# Substitutions in a minibinder against a bacterial VOC domain-containing protein

The starting design was a 71-residue minibinder that laid its first two helices across the strands and neighbouring loops of its target, a bacterial VOC domain-containing protein. All structures and binding outcomes described here were computed, and none was measured.

Target sequence: MIEGISAITLGTHDMARAVHFYRSLGFELLYGGEAAAFTSFRAGTGYLNLTAQPDDKHWSWWGRVIFYVADVDGTYERARAADWQPSSTPRDAEWGERYFHLTDPDGHELSFARPLS

Starting design: REFSREELERILDLLAEYVASNSNLDPDFEFQLFAAFQAFIRGNERLAQQLLQQLAEDNPEEFEAVMKEFQ

The two are predicted to dock like this:
Amino acid sequence: MIEGISAITLGTHDMARAVHFYRSLGFELLYGGEAAAFTSFRAGTGYLNLTAQPDDKHWSWWGRVIFYVADVDGTYERARAADWQPSSTPRDAEWGERYFHLTDPDGHELSFARPLS
Amino acid sequence: REFSREELERILDLLAEYVASNSNLDPDFEFQLFAAFQAFIRGNERLAQQLLQQLAEDNPEEFEAVMKEFQ
Repeated sequence: MIEGISAITLGTHDMARAVHFYRSLGFELLYGGEAAAFTSFRAGTGYLNLTAQPDDKHWSWWGRVIFYVADVDGTYERARAADWQPSSTPRDAEWGERYFHLTDPDGHELSFARPLS
Repeated sequence: REFSREELERILDLLAEYVASNSNLDPDFEFQLFAAFQAFIRGNERLAQQLLQQLAEDNPEEFEAVMKEFQ
């Protein structure tokens, strides 16, 4: 039986920039930081981690991480205030969630969502 | 030997820097390192120590290289 996701660990070529991105969106820093080679953020019962990778390590599109957040519009406004560029304003999906999408500075695609009820 | 909390943290950080400098690492090396970090961050120093020891046993040359920087 699969019990959950323990962690998602994303590669970065610029830890300071990546840490700034996630902190600006309201992620809680648990370990590491802008000068570290490994950084961990709280993501509910699991973790969102960042691991520094050498410049010649390449990755491509691999999918999307969807984060449930308590306040989708507030997260969107944090992104805008920090000059990040979500692909659109938040909207309500037919399946009953409010959401928006954002790409992190290393090209990892994200969504921020919340069930409407 | 067993490492103090401060020694564990420093060794883990040096291993993460080693990952940052090496593009052809075995996925098991990275998995073991990330598992040890998670144990450490959760406050389970015993498990972090055990996972670090397993990483060292499985990757002796890489671990020895890191331990030279630790000294």

On binder helix 1, Glu9 rested against target Tyr31 and Asp13 hydrogen-bonded to it, while Ala16 and Ala20 met target Ala37 and Ala52, respectively. On binder helix 2, Phe37, Phe40 and Ile41 gathered around the same tyrosine, with Phe37 also reaching target Phe38. Binder Phe34 covered target Thr9, Phe38 and Thr51. Binder Gln38 and Arg42 lay against target Tyr47, the arginine adding a hydrogen bond.

## Trial 1: A20M and E30R

With A20M and E30R, predicted affinity was far lower than for the starting design. Binder Ala20 had sat against target Ala52, and Glu30 had grazed target Gln53 and Lys57. The variant could not be placed reliably and was dropped. Methionine may have been too large for the alanine's space, although the charge reversal could also have contributed.

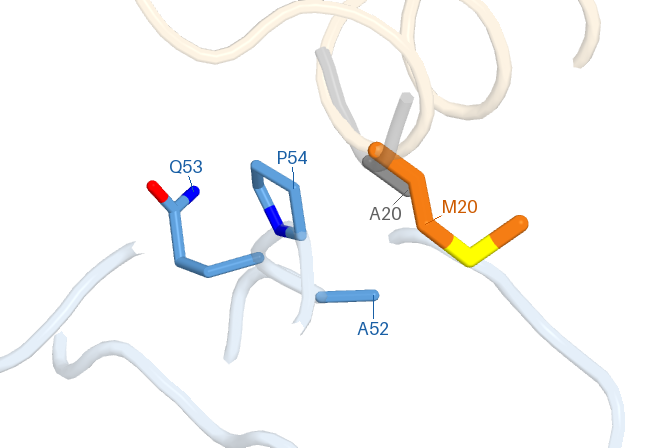
A20M is shown beside target Ala52, Gln53 and Pro54, with the old side chain gray, the new one orange and target residues blue. Only one of the repeated predictions is pictured each time, with dashes for its possible hydrogen bonds; the discussion ignores those that don't recur across predictions.

## Trial 2: F37V and F40L

The pair F37V and F40L was predicted to be very harmful, so the starting design stood. Both binder rings had contacted target Tyr31, and Phe37 had also met target Phe38. No dependable binding arrangement emerged with the smaller aliphatic side chains, suggesting that this patch favored at least one aromatic partner.

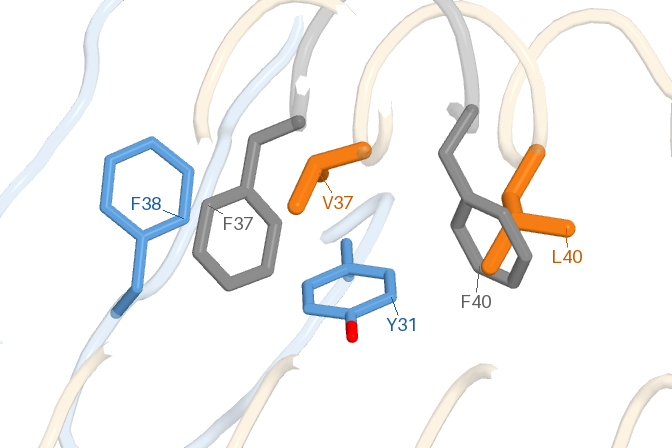
F37V and F40L are shown with target Tyr31 and Phe38.

## Trial 3: E30M and N59H

With E30M and N59H, the modelled interface improved, and both were carried forward. Binder Glu30 had brushed target Gln53 and Lys57, whereas Met30 brushed only Gln53. Binder loop position 59 made no lasting target contact as either residue. These sparse contacts did not explain the gain.

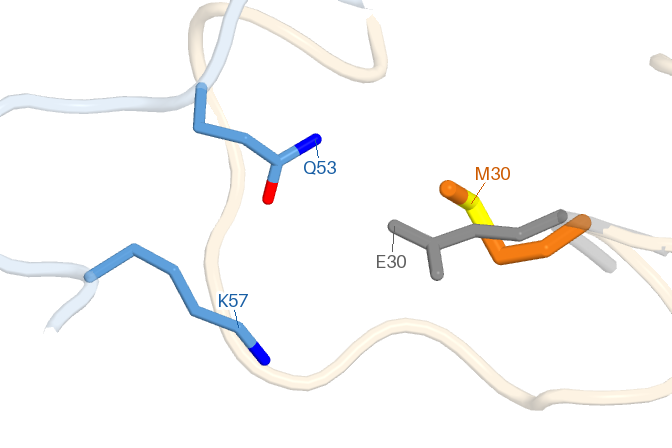
E30M is shown near target Gln53 and Lys57.

## Trial 4: V19Y and Q38M

The variant carrying V19Y and Q38M was inferior by the score to the best design so far and was set aside. Binder Val19 had skimmed target residues Thr51 to Pro54, while Tyr19 settled against Gln53. Binder Met38 kept the glutamine's contact with target Tyr47 and added target Phe38. The extra packing gave no clear reason for the decline.

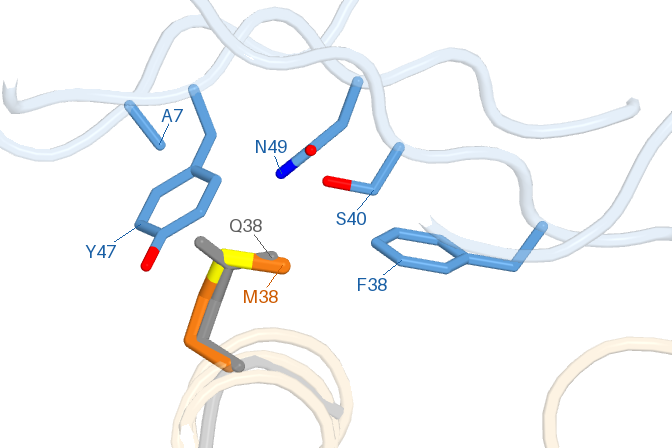
Q38M is shown among target Ala7, Phe38, Ser40, Tyr47 and Asn49.

## Trial 5: F34P and I41E

Together, F34P and I41E were expected to hurt greatly, and neither was kept. Binder Phe34 had covered target Thr9, Phe38 and Thr51, and Ile41 had lain against target Leu30 and Tyr31. The variant's position on the target was uncertain. Proline could have distorted helix 2, and glutamate would have brought a charge into a largely nonpolar contact.

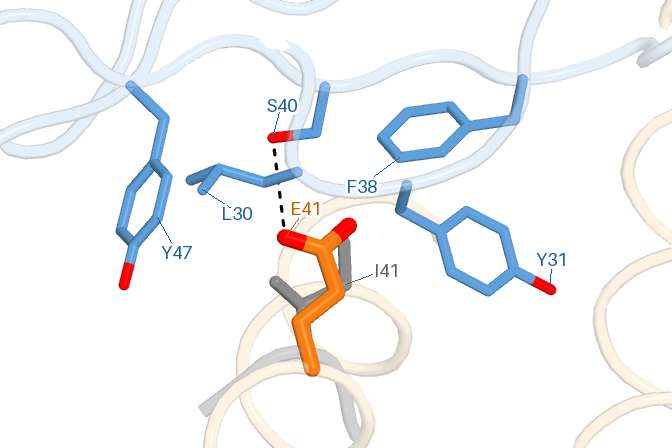
I41E is shown with target Leu30, Tyr31, Phe38, Ser40 and Tyr47.

## Trial 6: F37Y and I41E

Combining F37Y with I41E made predicted affinity much lower, and the pair was discarded. Binder Phe37 had engaged target Tyr31 and Phe38, next to the contact of Ile41 with target Leu30 and Tyr31. No trustworthy complex was obtained. A second loss involving Glu41 cast suspicion on its charge, though the new hydroxyl at position 37 could not be cleared.

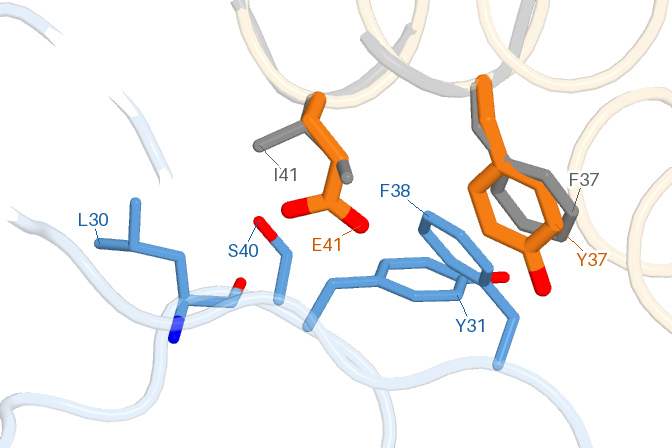
I41E and F37Y are laid onto the earlier design's pose beside target Leu30, Tyr31, Phe38 and Ser40.

## Trial 7: A16L and N24Y

After A16L and N24Y, the modelled interface deteriorated sharply, and the best design so far was retained. Binder Ala16 had fitted against target Ala37, while loop residue Asn24 had no regular partner on the target. The variant found no convincing placement, perhaps because leucine crowded the close approach between the two alanines.

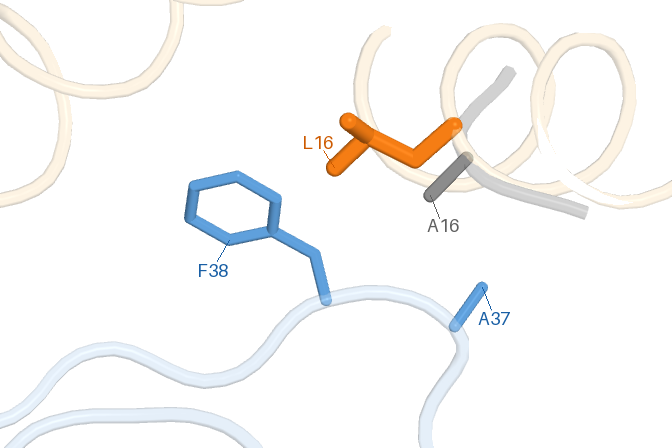
A16L is shown facing target Ala37 and Phe38.

## Trial 8: F40Y and R42K

The substitutions F40Y and R42K were predicted to be helpful and joined Met30 and His59 in the best design so far. Binder Tyr40 still leaned on target Tyr31, and Lys42 took the arginine's place against target Tyr47. Nearby, binder Gln38 gained a hydrogen bond to target Asn49. Keeping a ring and a long cationic side chain may have preserved the packing while letting helix 2 adjust, but neither substitution was tested alone.

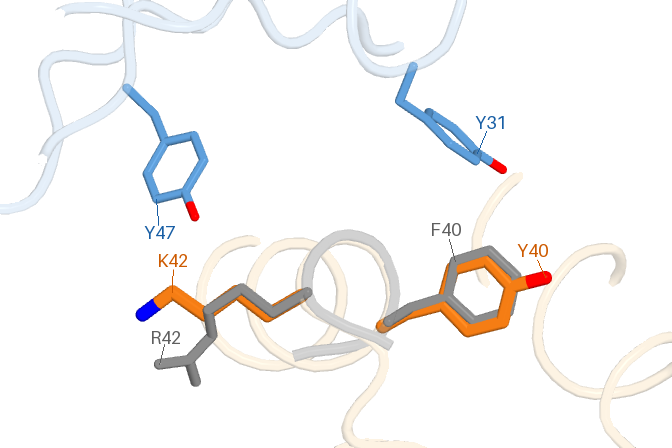
R42K and F40Y are shown with target Tyr31 and Tyr47.

## Trial 9: V19M and A20I

Introducing V19M and A20I gave a design far inferior by the score, which was not pursued. Binder Met19, like valine, made only glancing contacts around target Gln53, and Ile20 still met target Ala52. The contacts changed too little to explain the loss, although this result and the earlier A20M variant were both consistent with limited room at position 20.

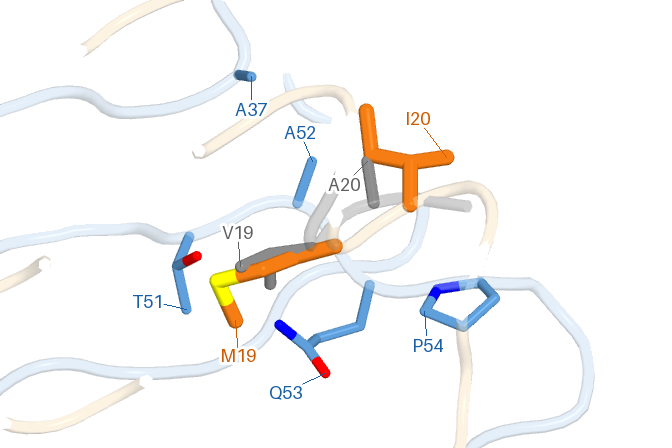
A20I and V19M are shown with target Ala37, Thr51, Ala52, Gln53 and Pro54.

## Trial 10: E9Y and F34Y

The two tyrosine substitutions, E9Y and F34Y, were predicted to be strongly harmful and were rejected. Binder Glu9 had adjoined target Tyr31, and Phe34 had covered target Thr9, Phe38 and Thr51. The new complex was too uncertain to read contacts from. Another ring may have crowded target Tyr31, or the hydroxyl at position 34 may have fitted poorly against the strands.

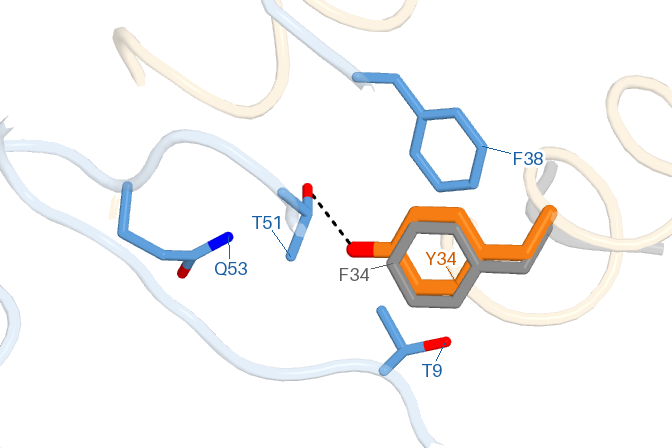
F34Y is shown with target Thr9, Phe38, Thr51 and Gln53.

## Trial 11: E9M and F37V

With E9M and F37V, predicted affinity was far lower, so neither was adopted. Binder Met9 only grazed target Tyr31, where glutamate had packed, while Val37 still reached target Tyr31 and Phe38. Hydrogen bonds from binder Ser23 to target Asp56 and from binder Gln38 to target Asn49 disappeared. These more distant losses suggested that changes around the tyrosine had shifted how the binder sat.

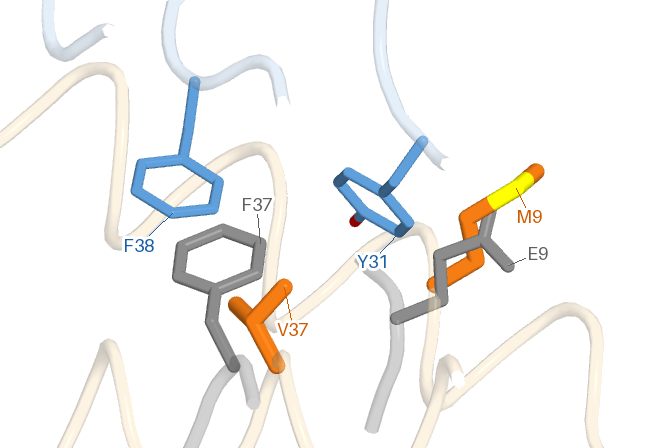
F37V and E9M are shown beside target Tyr31 and Phe38.

## Trial 12: E9W and K42Y

Pairing E9W with K42Y was expected to hurt severely, and the best design so far stayed unchanged. Binder Glu9 and Lys42 had lain along target Tyr31 and Tyr47, respectively, but the variant had no reliable docked position. Bulky rings may have fitted these sites less well than flexible, charged side chains.

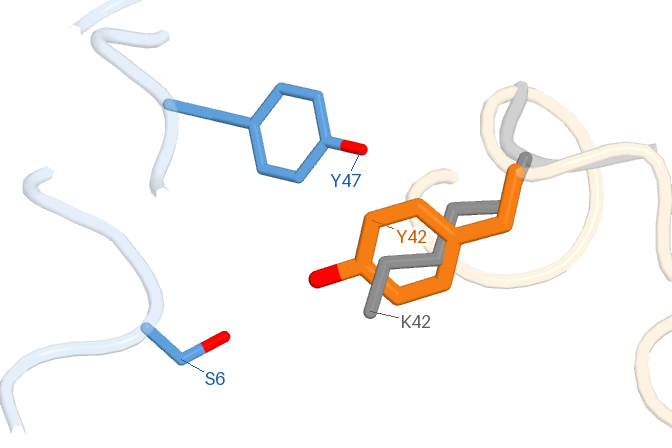
K42Y is shown near target Ser6 and Tyr47.

## Trial 13: D13S and S23V

With D13S and S23V, the modelled interface deteriorated greatly, and both were dropped. Binder Ser13 preserved the aspartate's hydrogen bond to target Tyr31, and binder Glu9 gained one to the same residue. In the binder loop, Val23 exchanged the serine's hydrogen bond to target Asp56 for packing against target Pro54. Losing that polar link may have been costly, as may removing the charge at position 13.

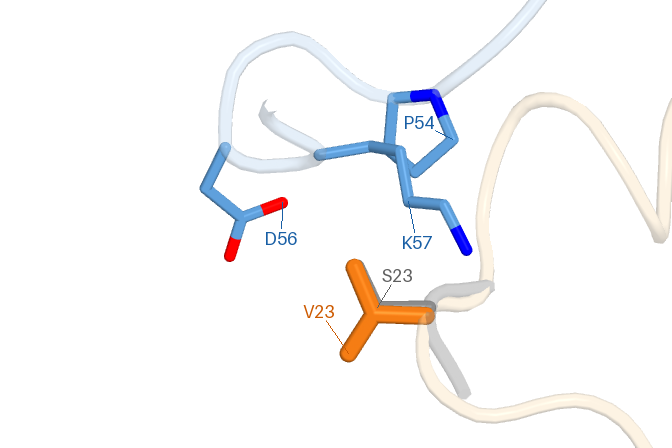
S23V is shown with target Pro54, Asp56 and Lys57.

## Trial 14: S23A and Y40Q

The combination of S23A and Y40Q was predicted to be harmful and was not kept. Lacking a hydroxyl, binder Ala23 lost the hydrogen bond to target Asp56 and only skimmed that residue and Pro54. Binder Gln40 did not maintain the tyrosine's contact with target Tyr31. Either missing interaction could have accounted for the decline.

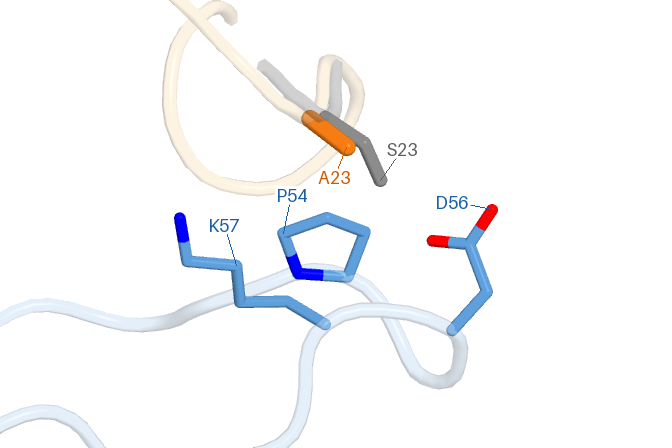
S23A is shown next to target Pro54, Asp56 and Lys57.

## Trial 15: F34V and Q38M

The design with F34V and Q38M was superior by the score, and both substitutions were carried forward. Binder Val34 only lightly touched target Thr9, Phe38, Asn49 and Thr51, in place of the phenylalanine's firmer packing. Binder Met38 stayed against target Tyr47 but gave up the glutamine's hydrogen bonds to target Ser40 and Asn49. Meanwhile, binder Met30 came to rest on target Thr51, possibly using room freed by the smaller valine. Q38M had also appeared in a losing pair, so its own contribution remained unclear.

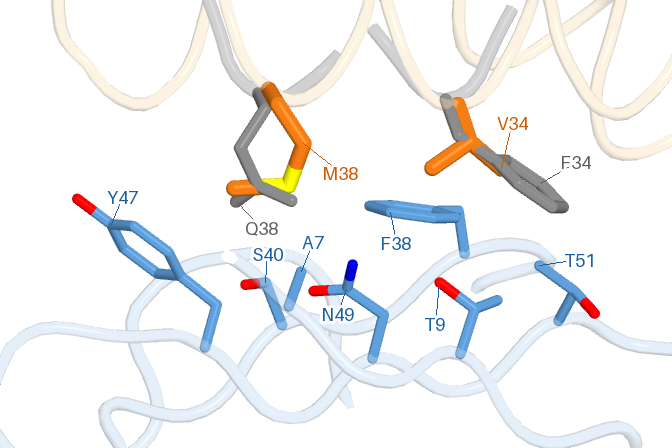
Q38M and F34V are shown with target Thr9, Phe38, Ser40, Tyr47, Asn49 and Thr51.

## Trial 16: L12I and F70L

Following L12I and F70L, predicted affinity was much lower, and the variant was discarded. Neither binder position, in helices 1 and 4 respectively, held a persistent target contact before or after. Interface contacts therefore offered no explanation, though the binder's own packing may have been disturbed.

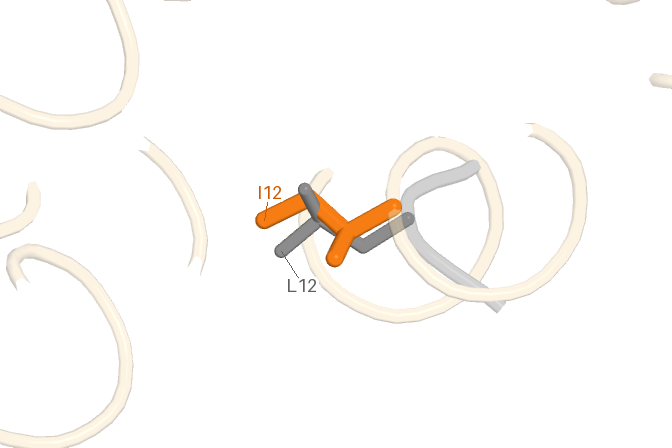
L12I is shown with no target residue close enough to be drawn.

## The design with E30M, F34V, Q38M, F40Y, R42K and N59H

The best design overall came from trial 15. It was far superior to the starting design by the score, and its interface was predicted with confidence.

Final design: REFSREELERILDLLAEYVASNSNLDPDFMFQLVAAFMAYIKGNERLAQQLLQQLAEDHPEEFEAVMKEFQ

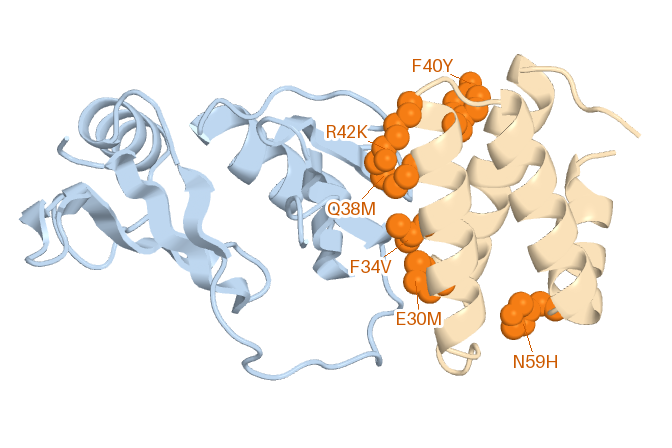
The whole final complex is shown with the target pale blue, the binder pale orange and the side chains that differ from the start as orange spheres.

## What the predictions favored

Because substitutions came in pairs, preferences at single positions remained inferences. The predictions favored surrounding target Tyr31 with binder Phe37, an aromatic residue at 40 and nonpolar Ile41, supported by Glu9 and hydrogen-bonding Asp13. They also favored small alanines at binder positions 16 and 20, opposite target Ala37 and Ala52, and a serine at 23 to hydrogen-bond with target Asp56. Along the strands, the preferred combination placed binder Met30 on target Thr51 beside a compact Val34, with long, flexible Met38 and Lys42 against target Tyr47.

The predictions disfavored binders with added bulk at 16, 19 or 20, large hydrophobic residues at 9, glutamate at 41 or tyrosine at 42. The same held for those with proline or tyrosine at 34, a replacement for Phe37, no ring at 40 or no hydroxyl at 23. They also favored leaving binder Leu12 and Phe70 in place, even though neither steadily contacted the target.